The target is thioredoxin from Paenibacillus.

Target sequence: MAIQAIEEEEWLQLSRIGHGWDAVLFTTPLCGTCKVAERMLEVADAAGVTATLYRINLNFAPMLREQWRIESVPCLALVHRGKLVRKEYAMRSVDHVFRLLRELP

Starting minibinder sequence: MKKKLSEKQYEQILEALNEFEALAMAENFETLDAILESGALKELISAFIAGEIPFDEFIDRMREIVEEYAEKSQ

Computed backbone of the complex, before any changes:
């Protein structure tokens, strides 16, 4: 599976030992545009990215919502070694998402 | 782990991804889901990056994959 659905607590535990990039897509079940964003991420992943891809339901992620100030969904959070580097709310196209993920240092 | 792409290959992949989005993401996510679950797109892109097929063939096969899965969805 390209994108792993994960709970906030488990992701926080994994992030403590991570050494690379994570891309975390925040969604909610009632978000109409979140499915499109998830599909763009999956297509970009098929083209070859090395970040670990997660999806977290924001309704059950109060700590990350507050800490990272996640204001809306969908939101793609780019995380290096557990530290938030960038939030992206405007996933306009597959090539835009691919560039974001491919160009991570 | 991540294969380095030449600048030309990078731009070619971006062009292919734009076309794939236009072809496969119009109104029917069932077709897109089937393509992604099959691994056909990932395998095709890997072959292009490895130099096993030229860009023209890559694009032609990508269109064929979309057509094939779109027919299965009807």
């Amino acid at each position: 599976m390209a994108i792993q659905a994960i709970e906030e607590e488990e992701w926080l535990q994994l992030s403590r030992i991570g050494h690379g990039w994570d891309a975390v897509l925040f969604t909610t079940p009632l978000c109409g545009t979140c499915k499109v964003a998830e599909r763009m991420l999956e297509v970009a992943d098929a083209a070859g990215v090395t970040a670990t891809l997660y999806r977290i339901n924001l309704n059950f992620a109060p700590m990350l919502r507050e800490q990272w100030r996640i204001e809306s969904v969908p939101c793609l959070a780019l995380v290096h070694r557990g530290k938030l580097v960038r939030k992206e709310y405007a996933m306009r196209s597959v090539d835009h998402v691919f560039r974001l993920l491919r160009e991570l240092p | 782990m991540k294969k380095k792409l030449s600048e030309k290959q990078y731009e070619q992949i971006l062009e292919a991804l734009n076309e794939f989005e236009a072809l496969a993401m119009a109104e029917n996510f069932e077709t897109l889901d089937a393509i992604l679950e099959s691994g056909a797109l990932k395998e095709l892109i890997s072959a292009f990056i490895a130099g096993e097929i030229p860009f023209d063939e890559f694009i032609d096969r990508m269109r064929e994959i979309v057509e094939e899965y779109a027919e299965k969805s009807q």

Every structure and every effect on binding described here is a computational prediction, not an experimental measurement.

## Mutant 1: p.Lys2Pro

The change p.Lys2Pro, in the binder's N-terminal loop, is favored by the calculation over the starting design. Lysine lies against target Thr50 and Arg102 and hydrogen-bonds to the latter's backbone. Proline gives up that bond but extends the packing to target Gly48 and Val49, suggesting that a compact, rigid ring suits this target loop. The mutant becomes the incumbent, the design on which further changes are made.

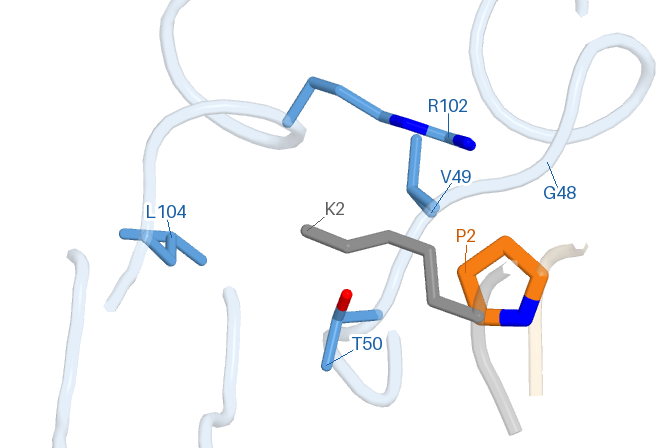
The p.Lys2Pro site, with the old side chain in gray, the new in orange, and target Gly48, Val49, Thr50 and Arg102 in blue. Throughout, dashed lines are the polar contacts of just the one model drawn; a bond that most other predictions lack is treated as absent in the text.

## Mutant 2: p.Leu14Lys

In binder helix 1, p.Leu14Lys is strongly disfavored. Leucine rests against target Asp95, Phe98 and Arg99, whereas lysine packs only against Asp95 and brings its positive charge near Arg99. Lost hydrophobic contact and charge repulsion probably both contribute.

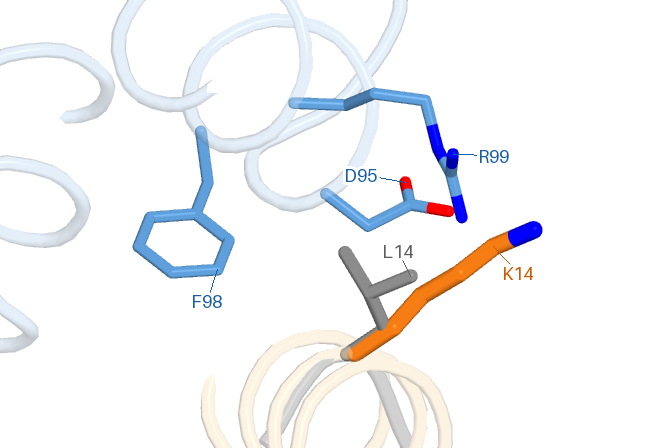
The p.Leu14Lys site with target Asp95, Phe98 and Arg99.

## Mutant 3: p.Lys42Asn

The calculation heavily disfavors p.Lys42Asn, in binder helix 3. The incumbent's lysine leans on target Ala46, which the shorter asparagine may struggle to cover. This remains conjecture, because the mutant cannot be placed reliably on the target.

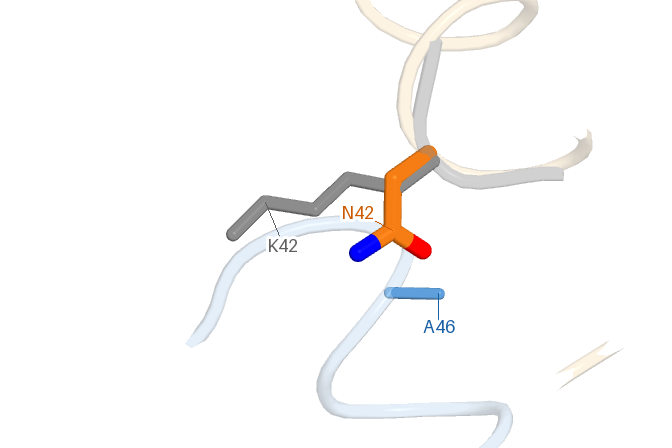
The p.Lys42Asn mutant superimposed on the incumbent's pose, beside target Ala46.

## Mutant 4: p.Ile13Thr

Relative to the incumbent, p.Ile13Thr in helix 1 is disfavored by a wide margin. Both side chains touch target Phe98, so the contacts alone do not explain the result. The smaller, more polar threonine may simply be a poorer partner for an aromatic ring.

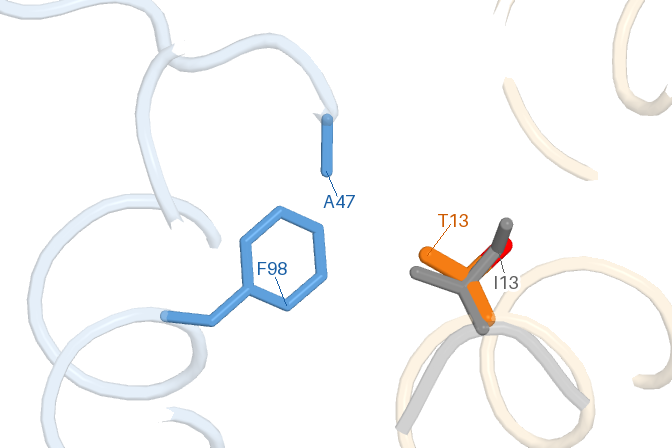
The p.Ile13Thr site with target Ala47 and Phe98.

## Mutant 5: p.Tyr10Phe

Removing a hydroxyl from helix 1 through p.Tyr10Phe is strongly disfavored. Phenylalanine keeps tyrosine's packing against target Phe98 and Arg102 and adds target Arg99, which binder Leu14 ceases to touch. The hydroxyl bonds to target Glu103 in the starting design, but that bond is not evident in this incumbent, so its loss is only a tentative explanation.

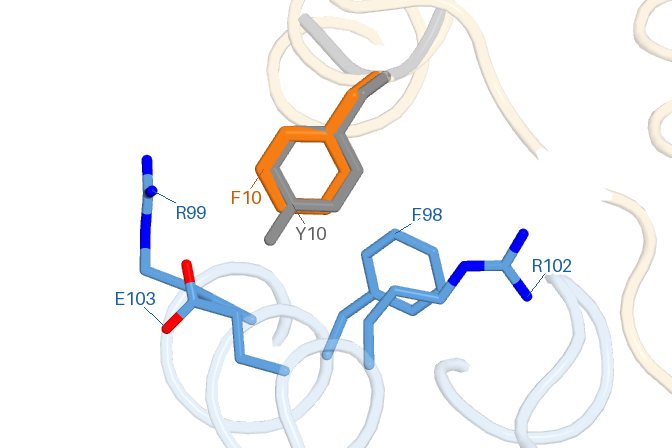
The p.Tyr10Phe site with target Phe98, Arg99, Arg102 and Glu103.

## Mutant 6: p.Tyr10Trp

A larger ring at the same position, p.Tyr10Trp, is sharply disfavored. Tyrosine fits against target Phe98 and Arg102, while the tryptophan mutant yields no trustworthy arrangement of the complex. The indole may be too bulky for the site, and Tyr10 stays in the binder.

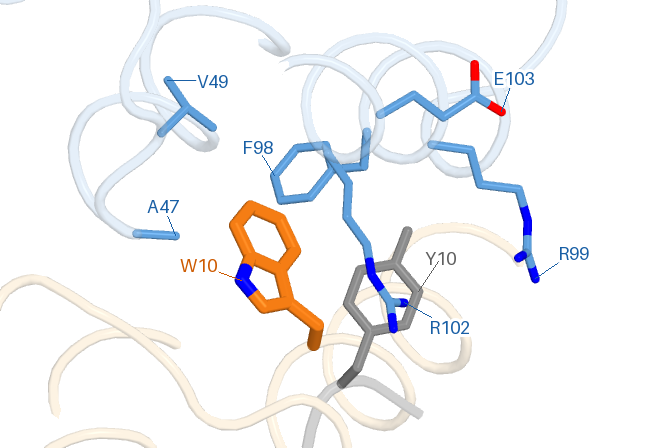
The p.Tyr10Trp site with target Ala47, Val49, Phe98, Arg99, Arg102 and Glu103.

## Mutant 7: p.Asn18Ser

The helix 1 change p.Asn18Ser is heavily disfavored. Serine, like asparagine, touches and hydrogen-bonds to target Asp95, so the local contacts offer little explanation. Elsewhere, binder Pro2 loses target Val49 and Arg102, binder Glu21 approaches the like-charged Asp95, and binder Asp33 moves away from target Glu42. The shorter side chain may keep its bond only at a cost to the wider fit.

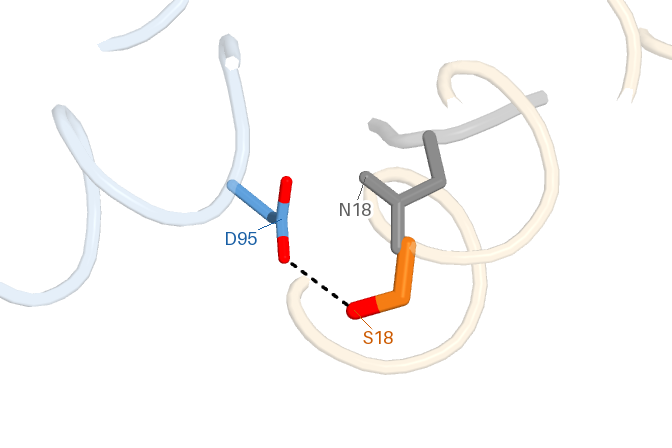
The p.Asn18Ser site with target Asp95.

## Mutant 8: p.Glu21Ile

Further along helix 1, p.Glu21Ile is disfavored by the calculation. Glutamate contacts target Ser93 and Val94 and hydrogen-bonds to the Val94 backbone. Isoleucine keeps only the packing against Val94, and a new contact between binder Ile45 and target Ala46 apparently fails to offset the missing bond.

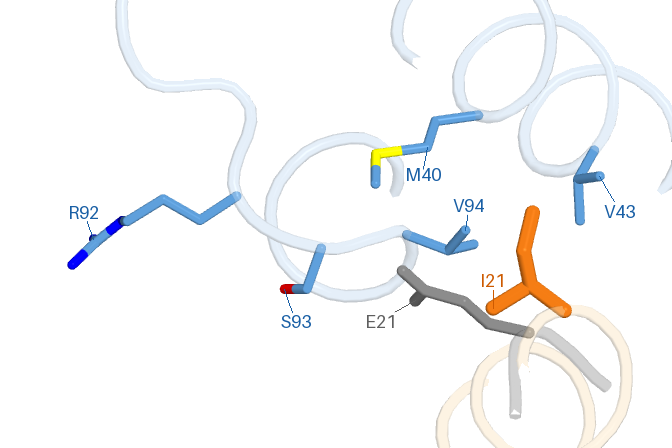
The p.Glu21Ile site with target Met40, Val43, Arg92, Ser93 and Val94.

## Mutant 9: p.Lys42Arg

The calculation favors p.Lys42Arg, in helix 3. Arginine preserves lysine's contact with target Ala46 and adds both a salt bridge to target Asp45 and a hydrogen bond to that residue's backbone. Since the charge is unchanged, the gain probably reflects the reach and bonding geometry of the guanidinium group. The new incumbent carries Pro2 and Arg42.

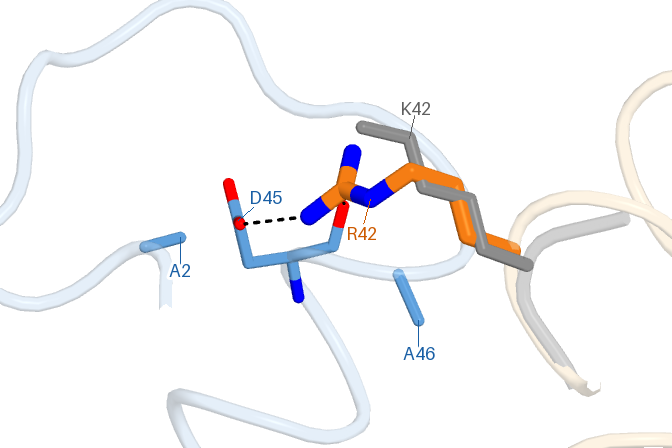
The p.Lys42Arg site with target Ala2, Asp45 and Ala46.

## Mutant 10: p.Leu14Lys

Repeated on the new incumbent, p.Leu14Lys remains strongly disfavored. Lysine now touches target Phe98 as well as Asp95, but again trades packing against target Arg99 for an approach of like charges. Binder Pro2 also loses target Arg102, and binder Tyr10 its packing against target Glu103. Repulsion near a hydrophobic patch would account for both lysine results.

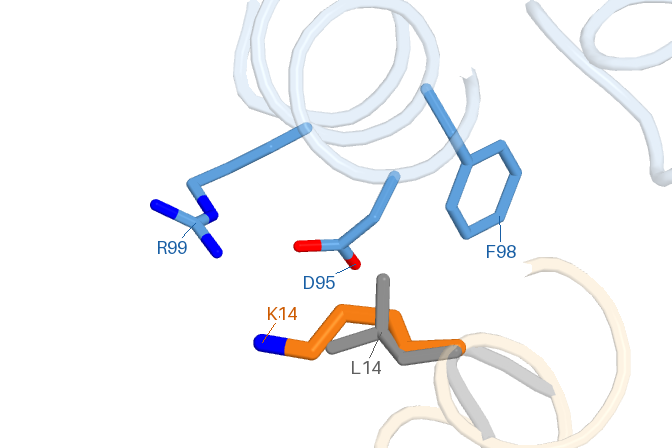
The p.Leu14Lys change beside target Asp95, Phe98 and Arg99.

## Mutant 11: p.Tyr10Phe

With Arg42 in the binder, p.Tyr10Phe is again disfavored by a large margin. Here the incumbent's tyrosine does touch and hydrogen-bond to target Glu103. Phenylalanine loses this partner while keeping target Phe98 and Arg102 and gaining Arg99, and binder Pro2 parts from Arg102. The case for a useful hydroxyl is therefore stronger.

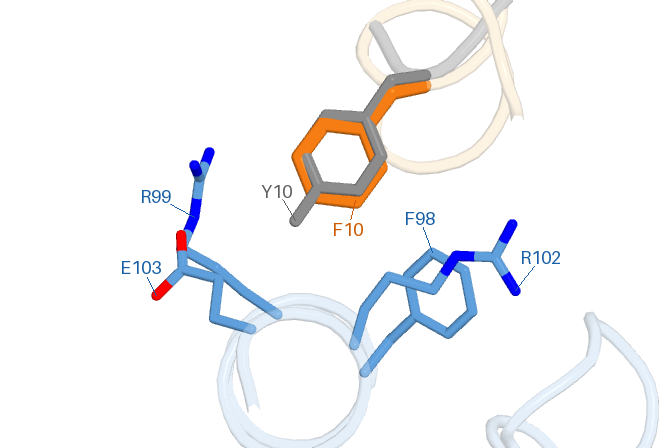
The p.Tyr10Phe change beside target Phe98, Arg99, Arg102 and Glu103.

## Mutant 12: p.Leu32Asn

In binder helix 2, p.Leu32Asn is sharply disfavored. Leucine lies against target Arg39, plausibly along its aliphatic stem, whereas asparagine finds no lasting partner. Binder Pro2, Tyr10 and Phe29 lose packing against target Arg102, Glu103 and Lys35, respectively. Although binder Ile45 gains target Ala46, the pattern suggests a loosening well beyond the changed site.

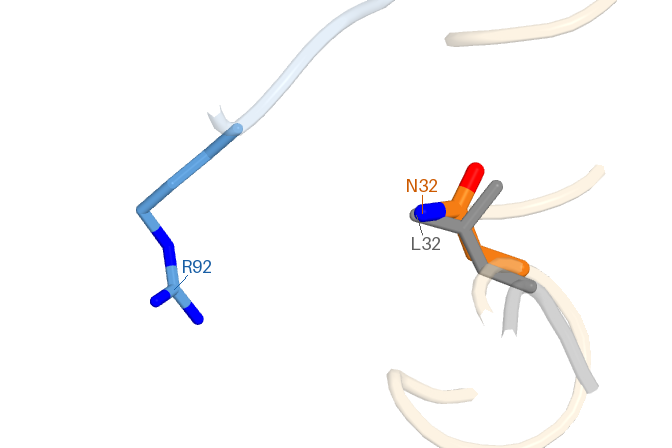
The p.Leu32Asn site with target Arg92, the incumbent superimposed on the mutant's pose.

## Mutant 13: p.Leu5Lys

The calculation strongly disfavors p.Leu5Lys, in the N-terminal loop. Leucine rests on target Arg102, but lysine makes no persistent contact, and binder Pro2 separates from target Val49, Thr50 and Arg102. The leucine may thus hold the loop against the target, a role ill suited to a positive side chain facing an arginine.

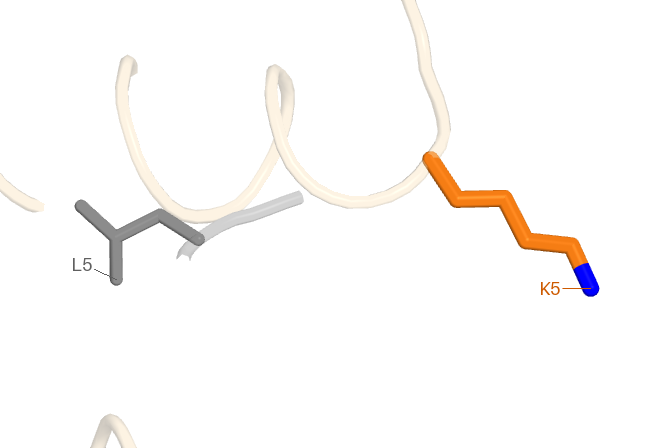
The p.Leu5Lys site, the incumbent superimposed on the mutant's pose, with no target residue near enough to draw.

## Mutant 14: p.Glu21Asp

Shortening an acidic side chain through p.Glu21Asp is heavily disfavored. Aspartate retains the contacts with target Ser93 and Val94 and adds a bond to the backbone of target Asp95, but sits near that residue's negative charge. The binder shifts, bringing its Leu17, Phe20 and Met25 against target Asp95, Val94 and Ser93, respectively. Meanwhile binder Pro2 loses target Val49 and Arg102, and binder Lys3 loses its backbone bond to Arg102. The shorter reach seems to draw helix 1 inward at the loop's expense.

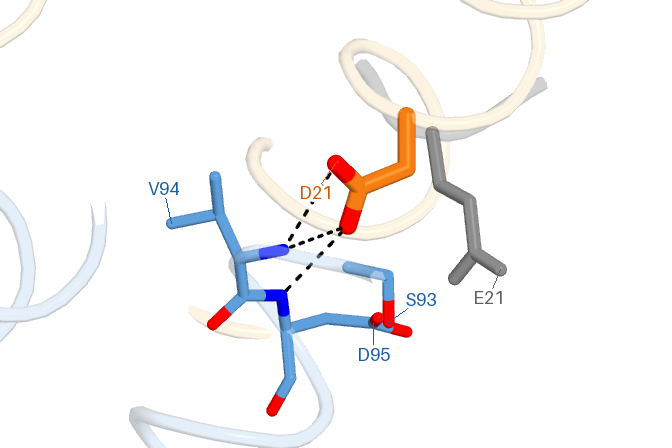
The p.Glu21Asp site with target Ser93, Val94 and Asp95, the incumbent superimposed on the mutant's pose.

## Mutant 15: p.Pro2Lys

The reversion p.Pro2Lys is strongly disfavored. Where proline nestles against target Gly48, Val49, Thr50 and Arg102, lysine only grazes Thr50 and Arg102. Binder Met25 also loses contact with target Arg39. The result supports the inferred value of proline's close fit, and the incumbent keeps it.

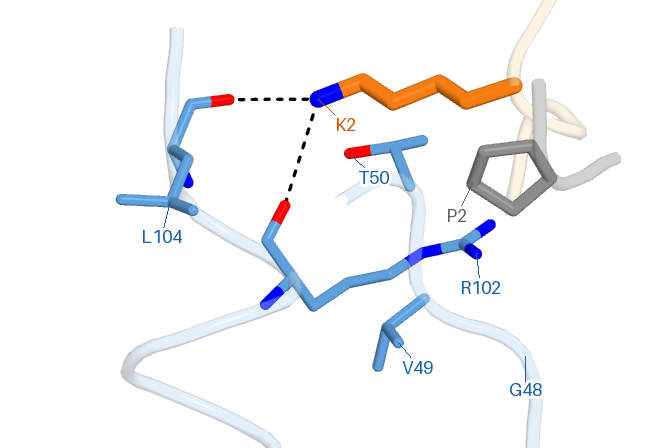
The p.Pro2Lys site with target Gly48, Val49, Thr50 and Arg102.

## Mutant 16: p.Ile45Leu

An exchange of isomers in helix 3, p.Ile45Leu, is disfavored by a wide margin. Isoleucine sits against target Ala47, but the mutant's placement is too uncertain for its contacts to be read. As size and hydrophobicity hardly differ, the position of the side-chain branch may be what matters.

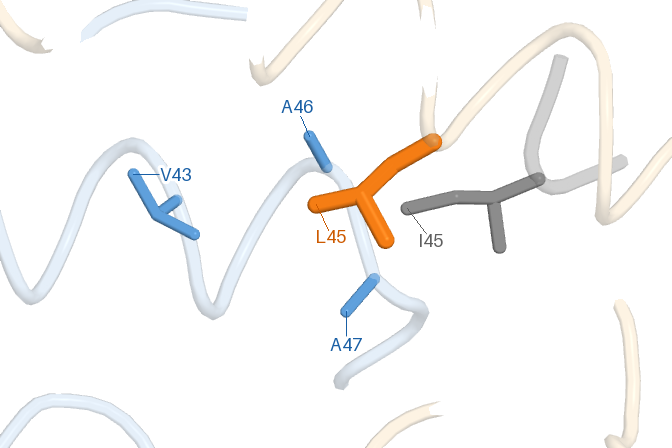
The p.Ile45Leu site with target Val43, Ala46 and Ala47.

## Mutant 17: p.Asn18Arg

In helix 1, p.Asn18Arg is favored by the calculation. Arginine still packs against target Asp95 and replaces asparagine's hydrogen bond with a salt bridge, so a long, positive side chain appears to suit this acid. Binder Glu21 comes near Asp95, as it does with serine at position 18, so that proximity alone cannot decide the outcome. The change is carried forward.

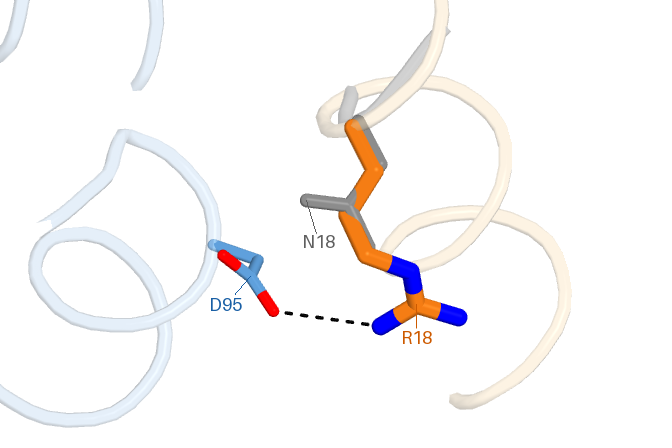
The p.Asn18Arg site with target Asp95.

## The resulting design and the target's preferences

The best design overall combines p.Lys2Pro, p.Asn18Arg and p.Lys42Arg. The calculation strongly favors it over the starting design, and its interface is modelled with confidence.

Final sequence: MPKKLSEKQYEQILEALREFEALAMAENFETLDAILESGALRELISAFIAGEIPFDEFIDRMREIVEEYAEKSQ

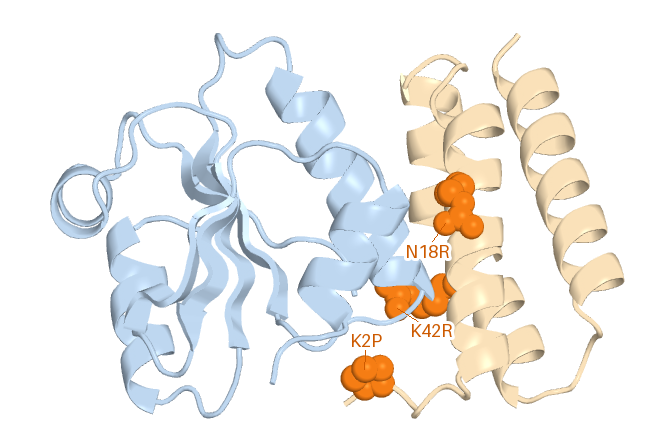
The final complex, with the target in pale blue, the binder in pale orange, and side chains differing from the start as orange spheres.

The predictions favor a binder that covers two neighboring target patches with nonpolar side chains. Binder Tyr10, Ile13, Leu14 and Leu17 gather around target Phe98, while binder Phe20, Leu36, Leu41 and Ile45 cover the surface formed by target Val43, Ala46 and Ala47. On the flanks, binder Pro2 fits the target loop from Gly48 to Thr50, and binder Leu5 and Leu32 lie against target Arg102 and Arg39, respectively. Binder positions 17, 20, 36 and 41 are never varied, so their roles rest on modelled contacts alone, as does that of binder Asp33, which forms a salt bridge with target Arg39.

Around this core, predicted binding benefits from polar groups with sufficient reach: arginines at binder positions 18 and 42 for target Asp95 and Asp45, a tyrosine hydroxyl at 10 for target Glu103, and glutamate at 21 for the backbone of target Val94. The predictions disfavor lysine at binder positions 2, 5 and 14, near the target's arginines, as well as small polar residues at 13 and 32 and shortened side chains at 18, 21 and 42. Even conservative exchanges, such as phenylalanine or tryptophan at 10 and leucine at 45, carry a large computed cost.